Substitutions in a nanobody against a bacterial CopC domain-containing protein

The target is a bacterial CopC domain-containing protein, with this sequence: MDLRPRTLIATLVIALAAAGTMSAHMAYSKSIPAKDAKLNASPDHLQVWFTQDPEPAVSQISLEGPDGEVSLGKTAVGDEQSLVAEVPATLAPGSYTVKWRSAGDDGHVLRGDFAFSIATAE

The binder is a nanobody, numbered sequentially like the target, and it starts as: EVQLVESGGGLVQPGRSLTLSCAASGSGFERMNFGWYRQAPGKQRELVAAINGDTISKADSVKGRFTISRDNAKNSIYLQMNSLRPEDTALYYCARFPADLTIEIYWGQGTQVTVSS

Computed backbone of the complex, before any changes:
């Protein structure tokens, strides 16, 4: 009898259960731009979603570009457990890193980053 | 360099009030974001309240009882704690959240609050 399907299912369930139960605190969910996105146009805002409501007085988004830090609008709580910051300037083509700091219900501060790029116009 | 010095902790009876103070050094106090955290024995440090300009964050467990405020003239942040309960017993820390996210959060040394009969 081939037990490989049951073994794979059991292994997957254990891994998912362990990861889920040990990581019950706030976490990054998704973003605009998406992690590692390659854009054809400058975004007008940055948005990062989390698995819990961000604490607004603790939370901050920043942006680093080819020429250093890019000024953003004030970080605010957006819809559906997110942080939003406006991008008032038109971003030049190049590589960008979004950094964020946030906290959920227990106030434990989390940090993360993700990258996106803007393609050179043809 | 930023330094944070907490004061105002002590032993109080349940139902009483206490005011914690945090004196911050360094320039640019008015542009800084601050918070109060607490850590009870055997527990993780948790947010109590935070202030960023007019924006306030509070833990649900302290809503209606605790108030964070700032005095820019004295470079100080306060936590007014009313209707204290035994579960408020903890080491209370002042924290500063730098706008530059490459810089670590600044923590004070803590001031002990003990609520007991």
């Amino acid at each position: 009898m081939d037990l490989r399907p049951r073994t794979l299912i059991a292994t997957l369930v254990i891994a998912l259960a362990a990861a889920g139960t040990m990581s019950a605190h706030m976490a990054y969910s998704k973003s605009i731009p998406a992690k590692d996105a390659k854009l054809n146009a400058s975004p007008d805002h940055l948005q990062v979603w989390f698995t819990q409501d961000p604490e607004p007085a603790v939370s901050q988004i920043s942006l680093e570009g080819p020429d250093g830090e890019v000024s953003l609008g004030k970080t605010a709580v957006g819809d559906e457990q997110s942080l939003v910051a406006e991008v008032p300037a038109t971003l030049a083509p190049g590589s960008y890193t979004v950094k964020w700091r946030s906290a959920g219900d227990d106030g434990h501060v989390l940090r993360g980053d993700f990258a996106f790029s803007i393609a050179t116009a043809e | 360099e930023v330094q944070l010095v907490e004061s105002g902790g002590g032993l109080v009876q349940p139902g009483r009030s206490l005011t914690l103070s945090c004196a911050a050094s360094g320039s640019g106090f008015e542009r800084m974001n601050f918070g109060w955290y607490r850590q009870a024995p055997g527990k993780q440090r948790e947010l109590v309240a935070a202030i960023n300009g007019d924006t306030i964050s509070k833990a649900d467990s302290v809503k209606g009882r605790f108030t964070i405020s700032r005095d820019n003239a004295k470079n100080s942040i306060y936590l007014q704690m009313n209707s204290l309960r035994p579960e408020d017993t903890a080491l209370y820390y002042c924290a500063r959240f730098p706008a530059d996210l490459t810089i670590e959060i600044y923590w004070g040394q803590g001031t002990q609050v003990t609520v007991s009969s």

Every structure and outcome here is a computed prediction, not a laboratory result.

The first step is T55→V in the binder's CDR2, where threonine rests against the target's loop residues P56 and A57. In complex with the target, the variant is predicted to be about neutral for affinity. Valine, similar in shape, touches the same residues, which suggests that the threonine hydroxyl adds little in this setting. The starting design remains the best so far.

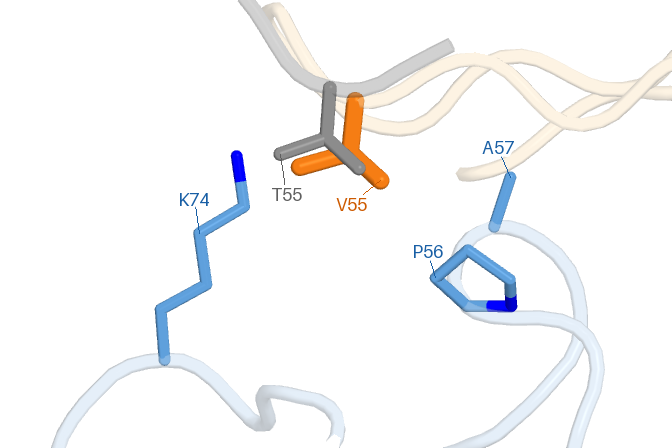
T55→V beside target P56, A57 and K74, with the old side chain in gray, the new one in orange and the target's residues in blue. Only one of the repeated predictions is pictured each time, with dashes for its possible hydrogen bonds; a bond that most other predictions lack is treated as absent in the text.

The next step is I105→D in CDR3, where isoleucine lies against V109 on a target strand. This binder is predicted to bind more strongly than the best design so far. Aspartate trades that nonpolar contact for salt bridges with target R101 and R111, and this charge pairing probably explains the gain. Elsewhere, binder N33 gains a hydrogen bond to the backbone of target A57, binder F97 gains contacts with target R101 and V109, and binder T102 eases away from target K99. D105 is carried forward.

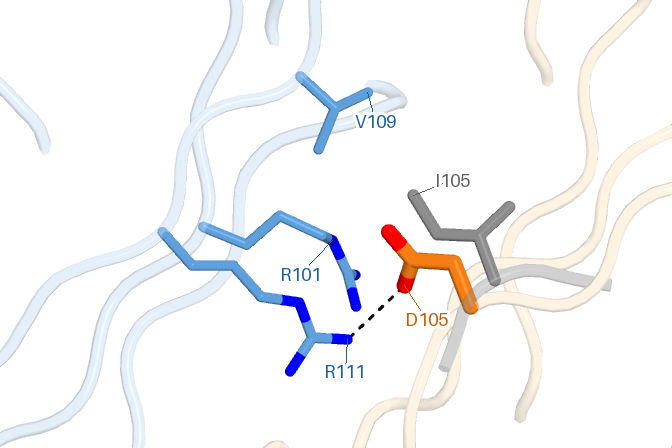
I105→D with target R101, V109 and R111.

L101→Y alters a CDR3 leucine that nestles among target Q60, S62, K99, W100 and R101 while its backbone hydrogen-bonds to target R111. The substitution is predicted to weaken binding greatly. Tyrosine keeps only the contact with K99, and the backbones of binder F97 and I103 lose their hydrogen bonds to target R101 and R111, respectively. The ring seems too large for the leucine's niche and likely unsettles the surrounding loop. L101 stays.

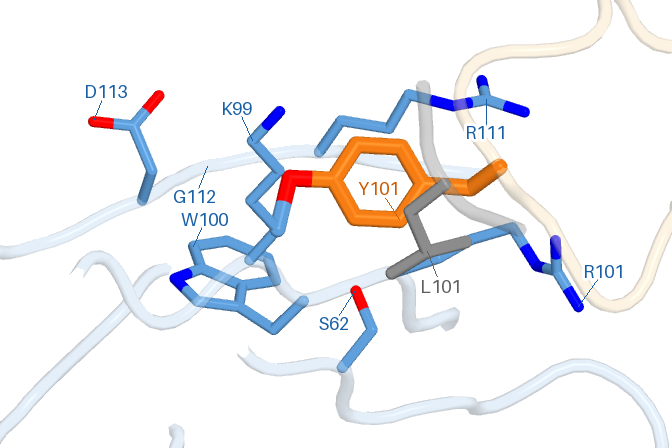
L101→Y among target S62, K99, W100, R101 and R111.

Another step combines I56→V in CDR2 with D105→S in CDR3. The isoleucine only grazes target A57, while the aspartate pairs with target R101 and R111. With these substitutions, the modelled interaction is severely undermined. Valine still grazes A57, serine offers a hydrogen bond to R111 in place of the salt bridges, and binder I103 loses its backbone bond to that arginine. The missing charge is a plausible cause, though the effects of the two substitutions cannot be separated. Neither is kept.

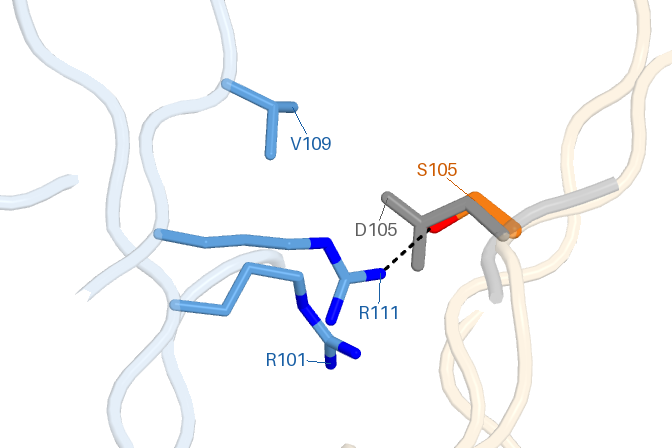
D105→S with target R101, V109 and R111.

D105→N replaces the same salt-bridging aspartate with its neutral amide. For the complex, this is predicted to be an affinity-reducing change. Asparagine hydrogen-bonds to target R111, and binder E104 picks up a salt bridge to that residue, but binder F97 loses touch with target V109. Since asparagine and aspartate are nearly the same size, the comparison points to negative charge as the useful property at position 105. D105 is retained.

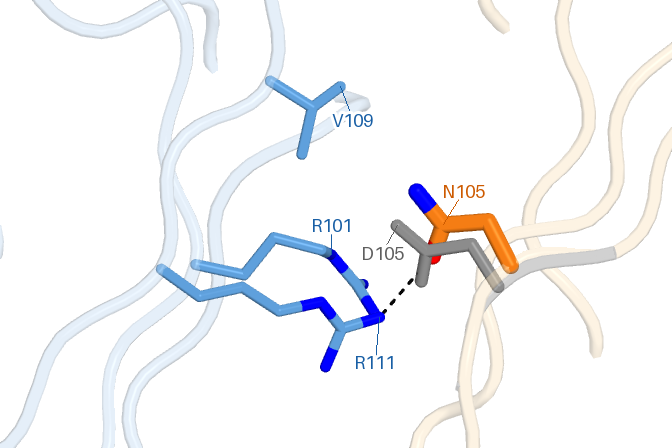
D105→N with target R101, V109 and R111.

F97→L changes a CDR3 phenylalanine that lies across target V58, R101 and V109 and hydrogen-bonds to R101 through its backbone. This binder is expected to bind about as strongly as the best design so far. Leucine keeps the backbone bond but gives up the ring's packing. Binder Y37 shifts from target G107 to V109, and binder N33 loses its bond to target A57, while binder L47 and T102 settle against target V58 and K99, respectively. Neighbouring side chains may thus make up for the ring. F97 remains.

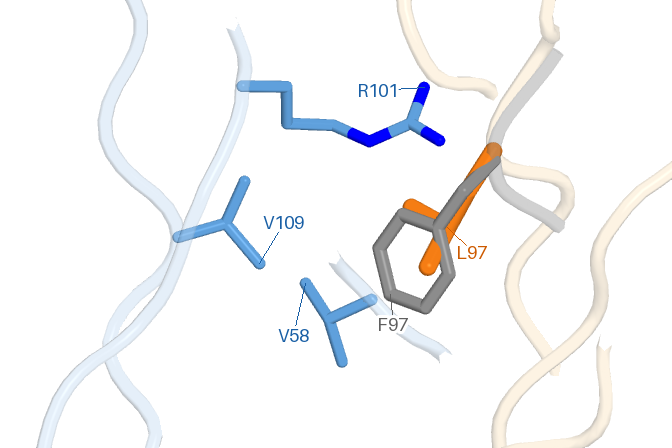
F97→L with target V58, R101 and V109.

F97→Y and E104→W come together in CDR3, where the phenylalanine covers target V58, R101 and V109 and the glutamate only brushes target R111. The pair is predicted to weaken binding sharply. Tyrosine preserves the ring's packing but lacks the backbone hydrogen bond to R101, and tryptophan leans on R111. These modest shifts do not explain so large a loss. Removing an acid near the arginines or burying a hydroxyl could contribute, but neither substitution can be singled out, and both are set aside.

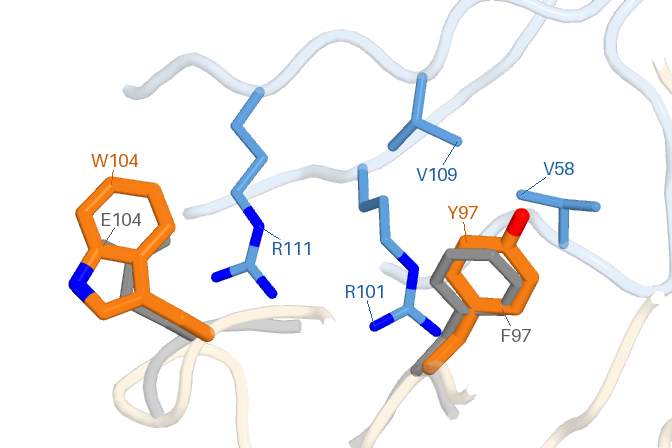
F97→Y and E104→W with target V58, R101, V109 and R111.

The following step pairs M32→D in CDR1 with T102→D in CDR3. The methionine has no lasting contact with the target, and the threonine just reaches target E64 and K99. Due to these substitutions, the modelled interaction is reinforced. Binder D102 forms a salt bridge with K99, while D32 makes no stable contact. Binder D105 loses its bridge to target R101 but keeps the one to R111. The new ion pair is the most visible explanation, although a contribution from D32 cannot be excluded. Both substitutions are carried forward.

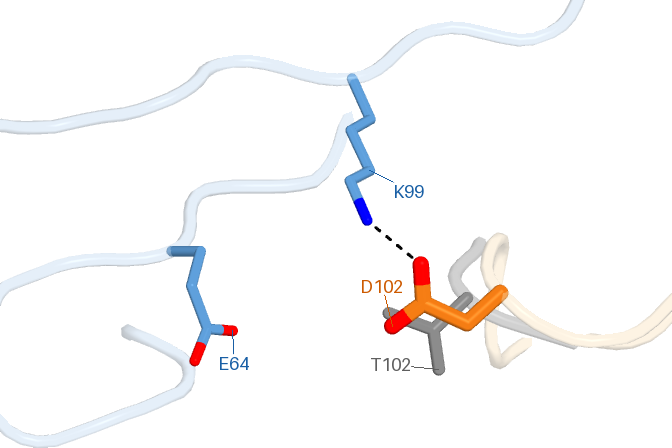
T102→D with target E64 and K99.

L101→Y is now made in this more acidic design, where the leucine still sits among target Q60, S62, K99, W100 and R101. In the complex, the variant is predicted to reduce affinity steeply. Tyrosine touches target K99 and R111 and hydrogen-bonds to the backbone of target G112, while binder L47 loses its backbone pairing with target D106. As before, the ring appears unable to occupy the leucine's place, and its new partners do not seem to compensate. L101 is kept.

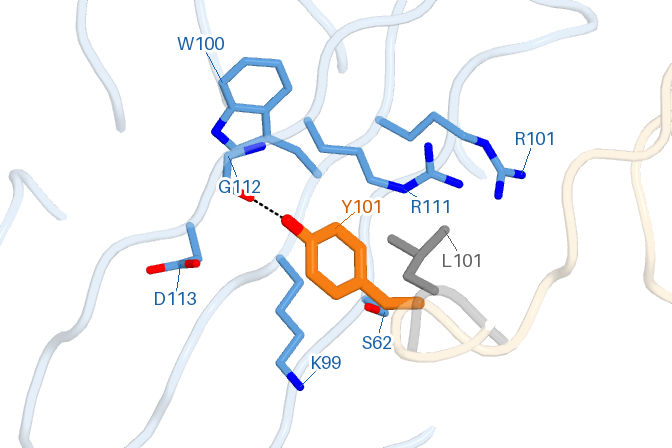
L101→Y with target S62, K99, W100, R101, R111 and G112.

A50→R changes a CDR2 alanine that touches target A57. This binder is predicted to bind far more weakly than the best design so far. Arginine forms a salt bridge with target E55, lies against V58 and hydrogen-bonds to the backbone of G107. Meanwhile, in the binder's framework, Y37 loses its hydrogen bond to target G107, and L47 loses its hold on target D106 and G107. The long side chain probably makes its contacts by displacing more valuable ones. A50 stays.

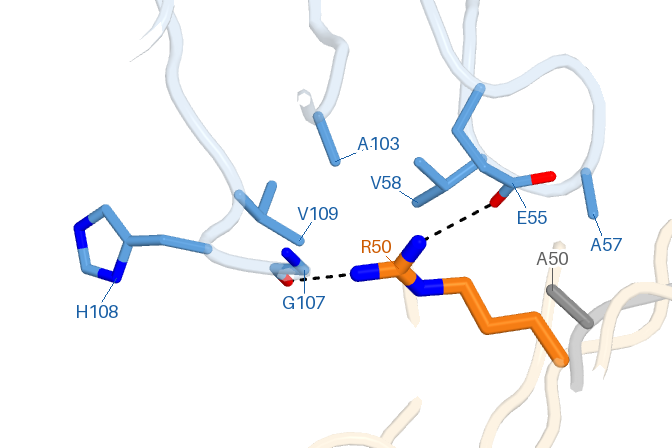
A50→R with target E55, A57, V58 and G107.

F97→D and I103→L are made together in CDR3. The phenylalanine rests on target V58, R101 and V109, and the isoleucine side chain skims target R111. The combination is predicted to weaken binding greatly. Aspartate touches R101 and forms a salt bridge with R111, but leaves the valines, and leucine finds no steady partner. Binder Y37 and L47 lose their links to target G107 and D106, and binder D100 comes near the like-charged target E69. Lost nonpolar packing may be responsible, though the leucine's share is unknown. Neither substitution is kept.

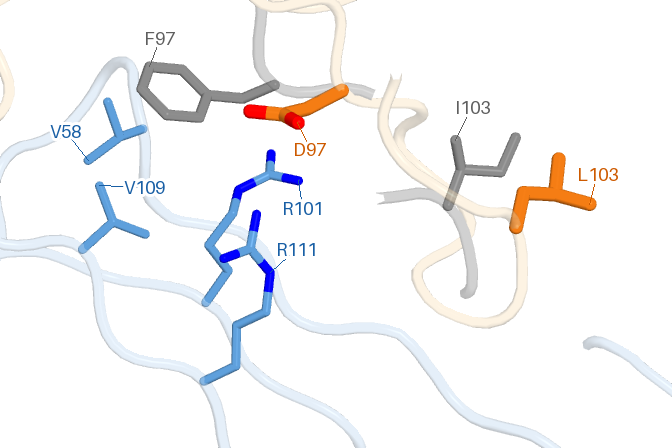
F97→D and I103→L with target V58, R101, V109 and R111.

A50→F returns to the CDR2 alanine beside target A57. Due to this substitution, the computed interaction is undermined. The ring reaches target E55, A57, V58, A103, G107 and V109, yet binder Y37 no longer rests on G107, and binder L47 and S57 lose their hydrogen bonds to the backbone of target D106 and A57, respectively. Taken with the arginine variant, this suggests that bulk at position 50 disturbs the neighbouring fit, however broadly the new side chain touches. Alanine is retained.

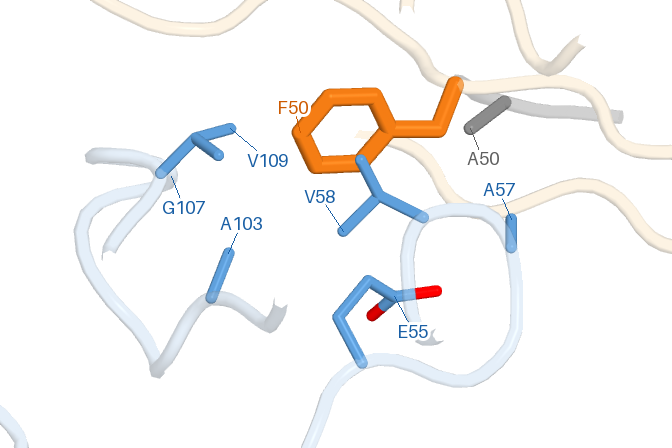
A50→F with target E55, A57, V58, A103, G107 and V109.

S57→N alters a CDR2 serine that sits against target E55 and hydrogen-bonds both to it and to the backbone of target A57. For the bound nanobody, this is predicted to lower affinity. Asparagine keeps those hydrogen bonds, but its packing moves to target P56 and A57, and the backbone bond between binder L47 and target D106 disappears. The shorter serine may make the same bonds at a spacing that better suits the framework. S57 remains.

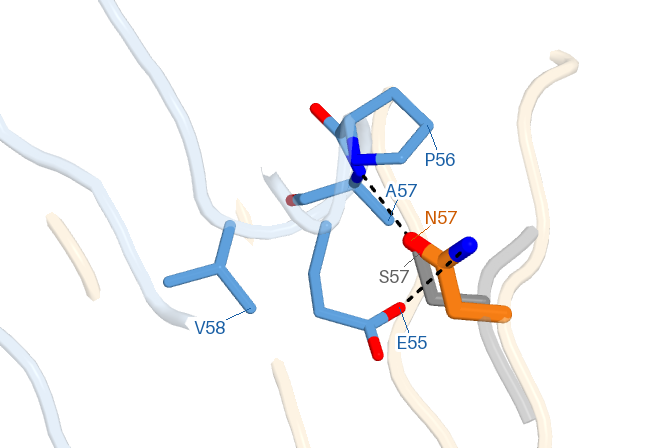
S57→N with target E55, P56, A57 and V58.

D105→F replaces the CDR3 aspartate that now pairs with target R111. This binder is expected to bind more weakly than the best design so far. Phenylalanine spreads over target R101, V109 and R111 but cannot form a salt bridge. In line with the isoleucine, serine and asparagine variants, neither packing nor neutral hydrogen bonding seems to replace an acid beside these arginines. D105 stays.

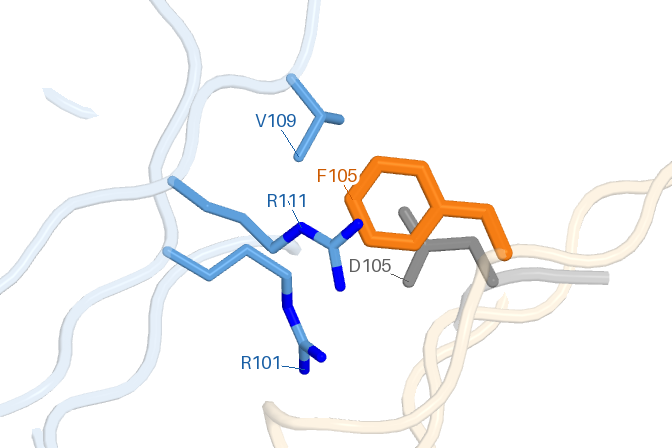
D105→F with target R101, V109 and R111.

F97→E exchanges the CDR3 ring that covers target V58, R101 and V109 for glutamate. The substitution is predicted to weaken binding. Glutamate touches only R101. Binder Y37 and L47 move onto target V109 and V58 and lose their hydrogen bonds to G107 and D106, while binder D100 approaches the like charge of target E69. Since leucine is tolerated and both acidic variants fare worse, position 97 appears to need a nonpolar side chain despite the nearby arginines. F97 is kept.

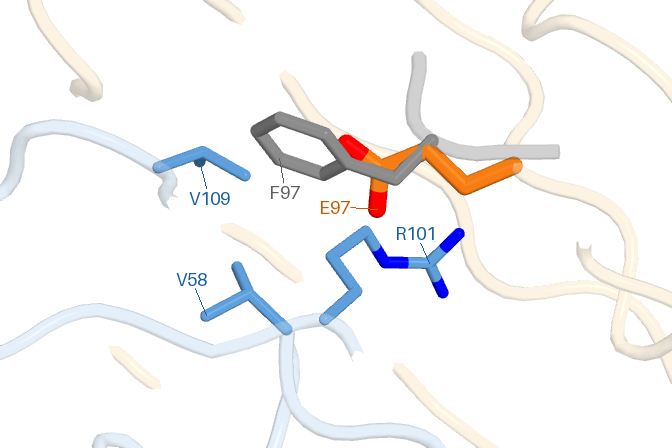
F97→E with target V58, R101 and V109.

N33→R changes a CDR1 asparagine that hydrogen-bonds to the backbone of target A57. With this substitution, the modelled interaction is reinforced. Arginine gives up that bond and stretches along target A57, V58 and Q60. Its charge lies close to that of target R101, so the gain presumably comes from broader packing that outweighs the repulsion. R33 is carried forward.

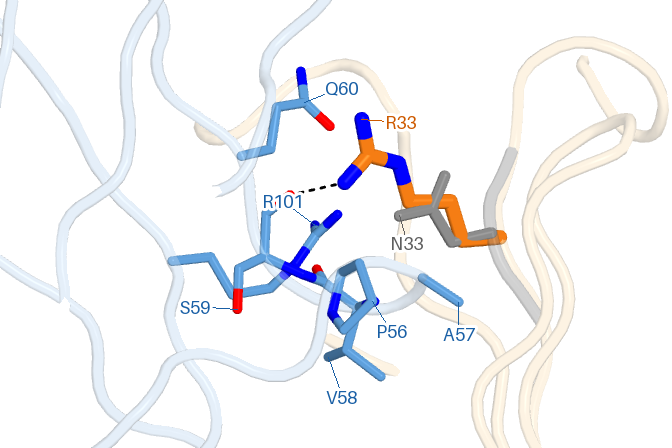
N33→R with target A57, V58, Q60 and R101.

The best design overall carries M32→D, N33→R, T102→D and I105→D, and is predicted to bind far more strongly than the start, with a confidently modelled interface. Its sequence is: EVQLVESGGGLVQPGRSLTLSCAASGSGFERDRFGWYRQAPGKQRELVAAINGDTISKADSVKGRFTISRDNAKNSIYLQMNSLRPEDTALYYCARFPADLDIEDYWGQGTQVTVSS

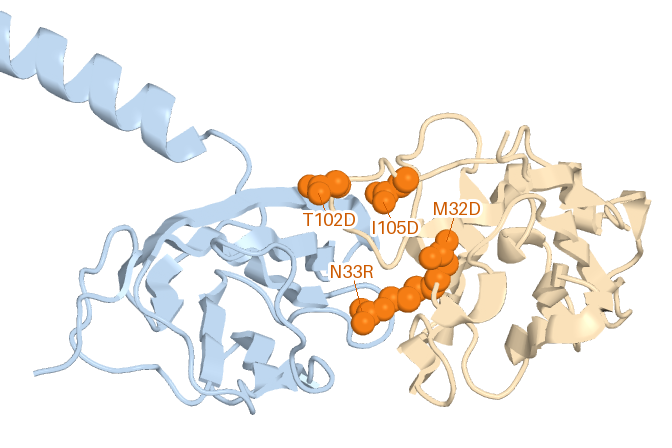
The whole final complex, with the target in pale blue, the binder in pale orange and the side chains that differ from the start as orange spheres.

Against this target, the predictions favor a CDR3 that combines nonpolar packing with well-placed acids. Binder L101 fits among the target's strand residues Q60, S62, K99, W100 and R101. Position 97 suits phenylalanine over target V58, R101 and V109, with leucine about as good. Aspartate at 105 pairs with target R111, and aspartate at 102, favored in company with D32, pairs with target K99. The backbone of this loop adds hydrogen bonds to target Q60, R101 and R111.

Along the target's loop from E55 to V58, the predictions favor arginine at binder position 33, a small alanine at 50 and a short, hydrogen-bonding serine at 57, while 55 accepts threonine or valine. They generally favor keeping the binder's framework residues Y37 and L47 against target G107 and D106. They disfavor tyrosine at 101, bulk at 50, an acid at 97 and an uncharged residue at 105, even when the replacement makes new contacts of its own.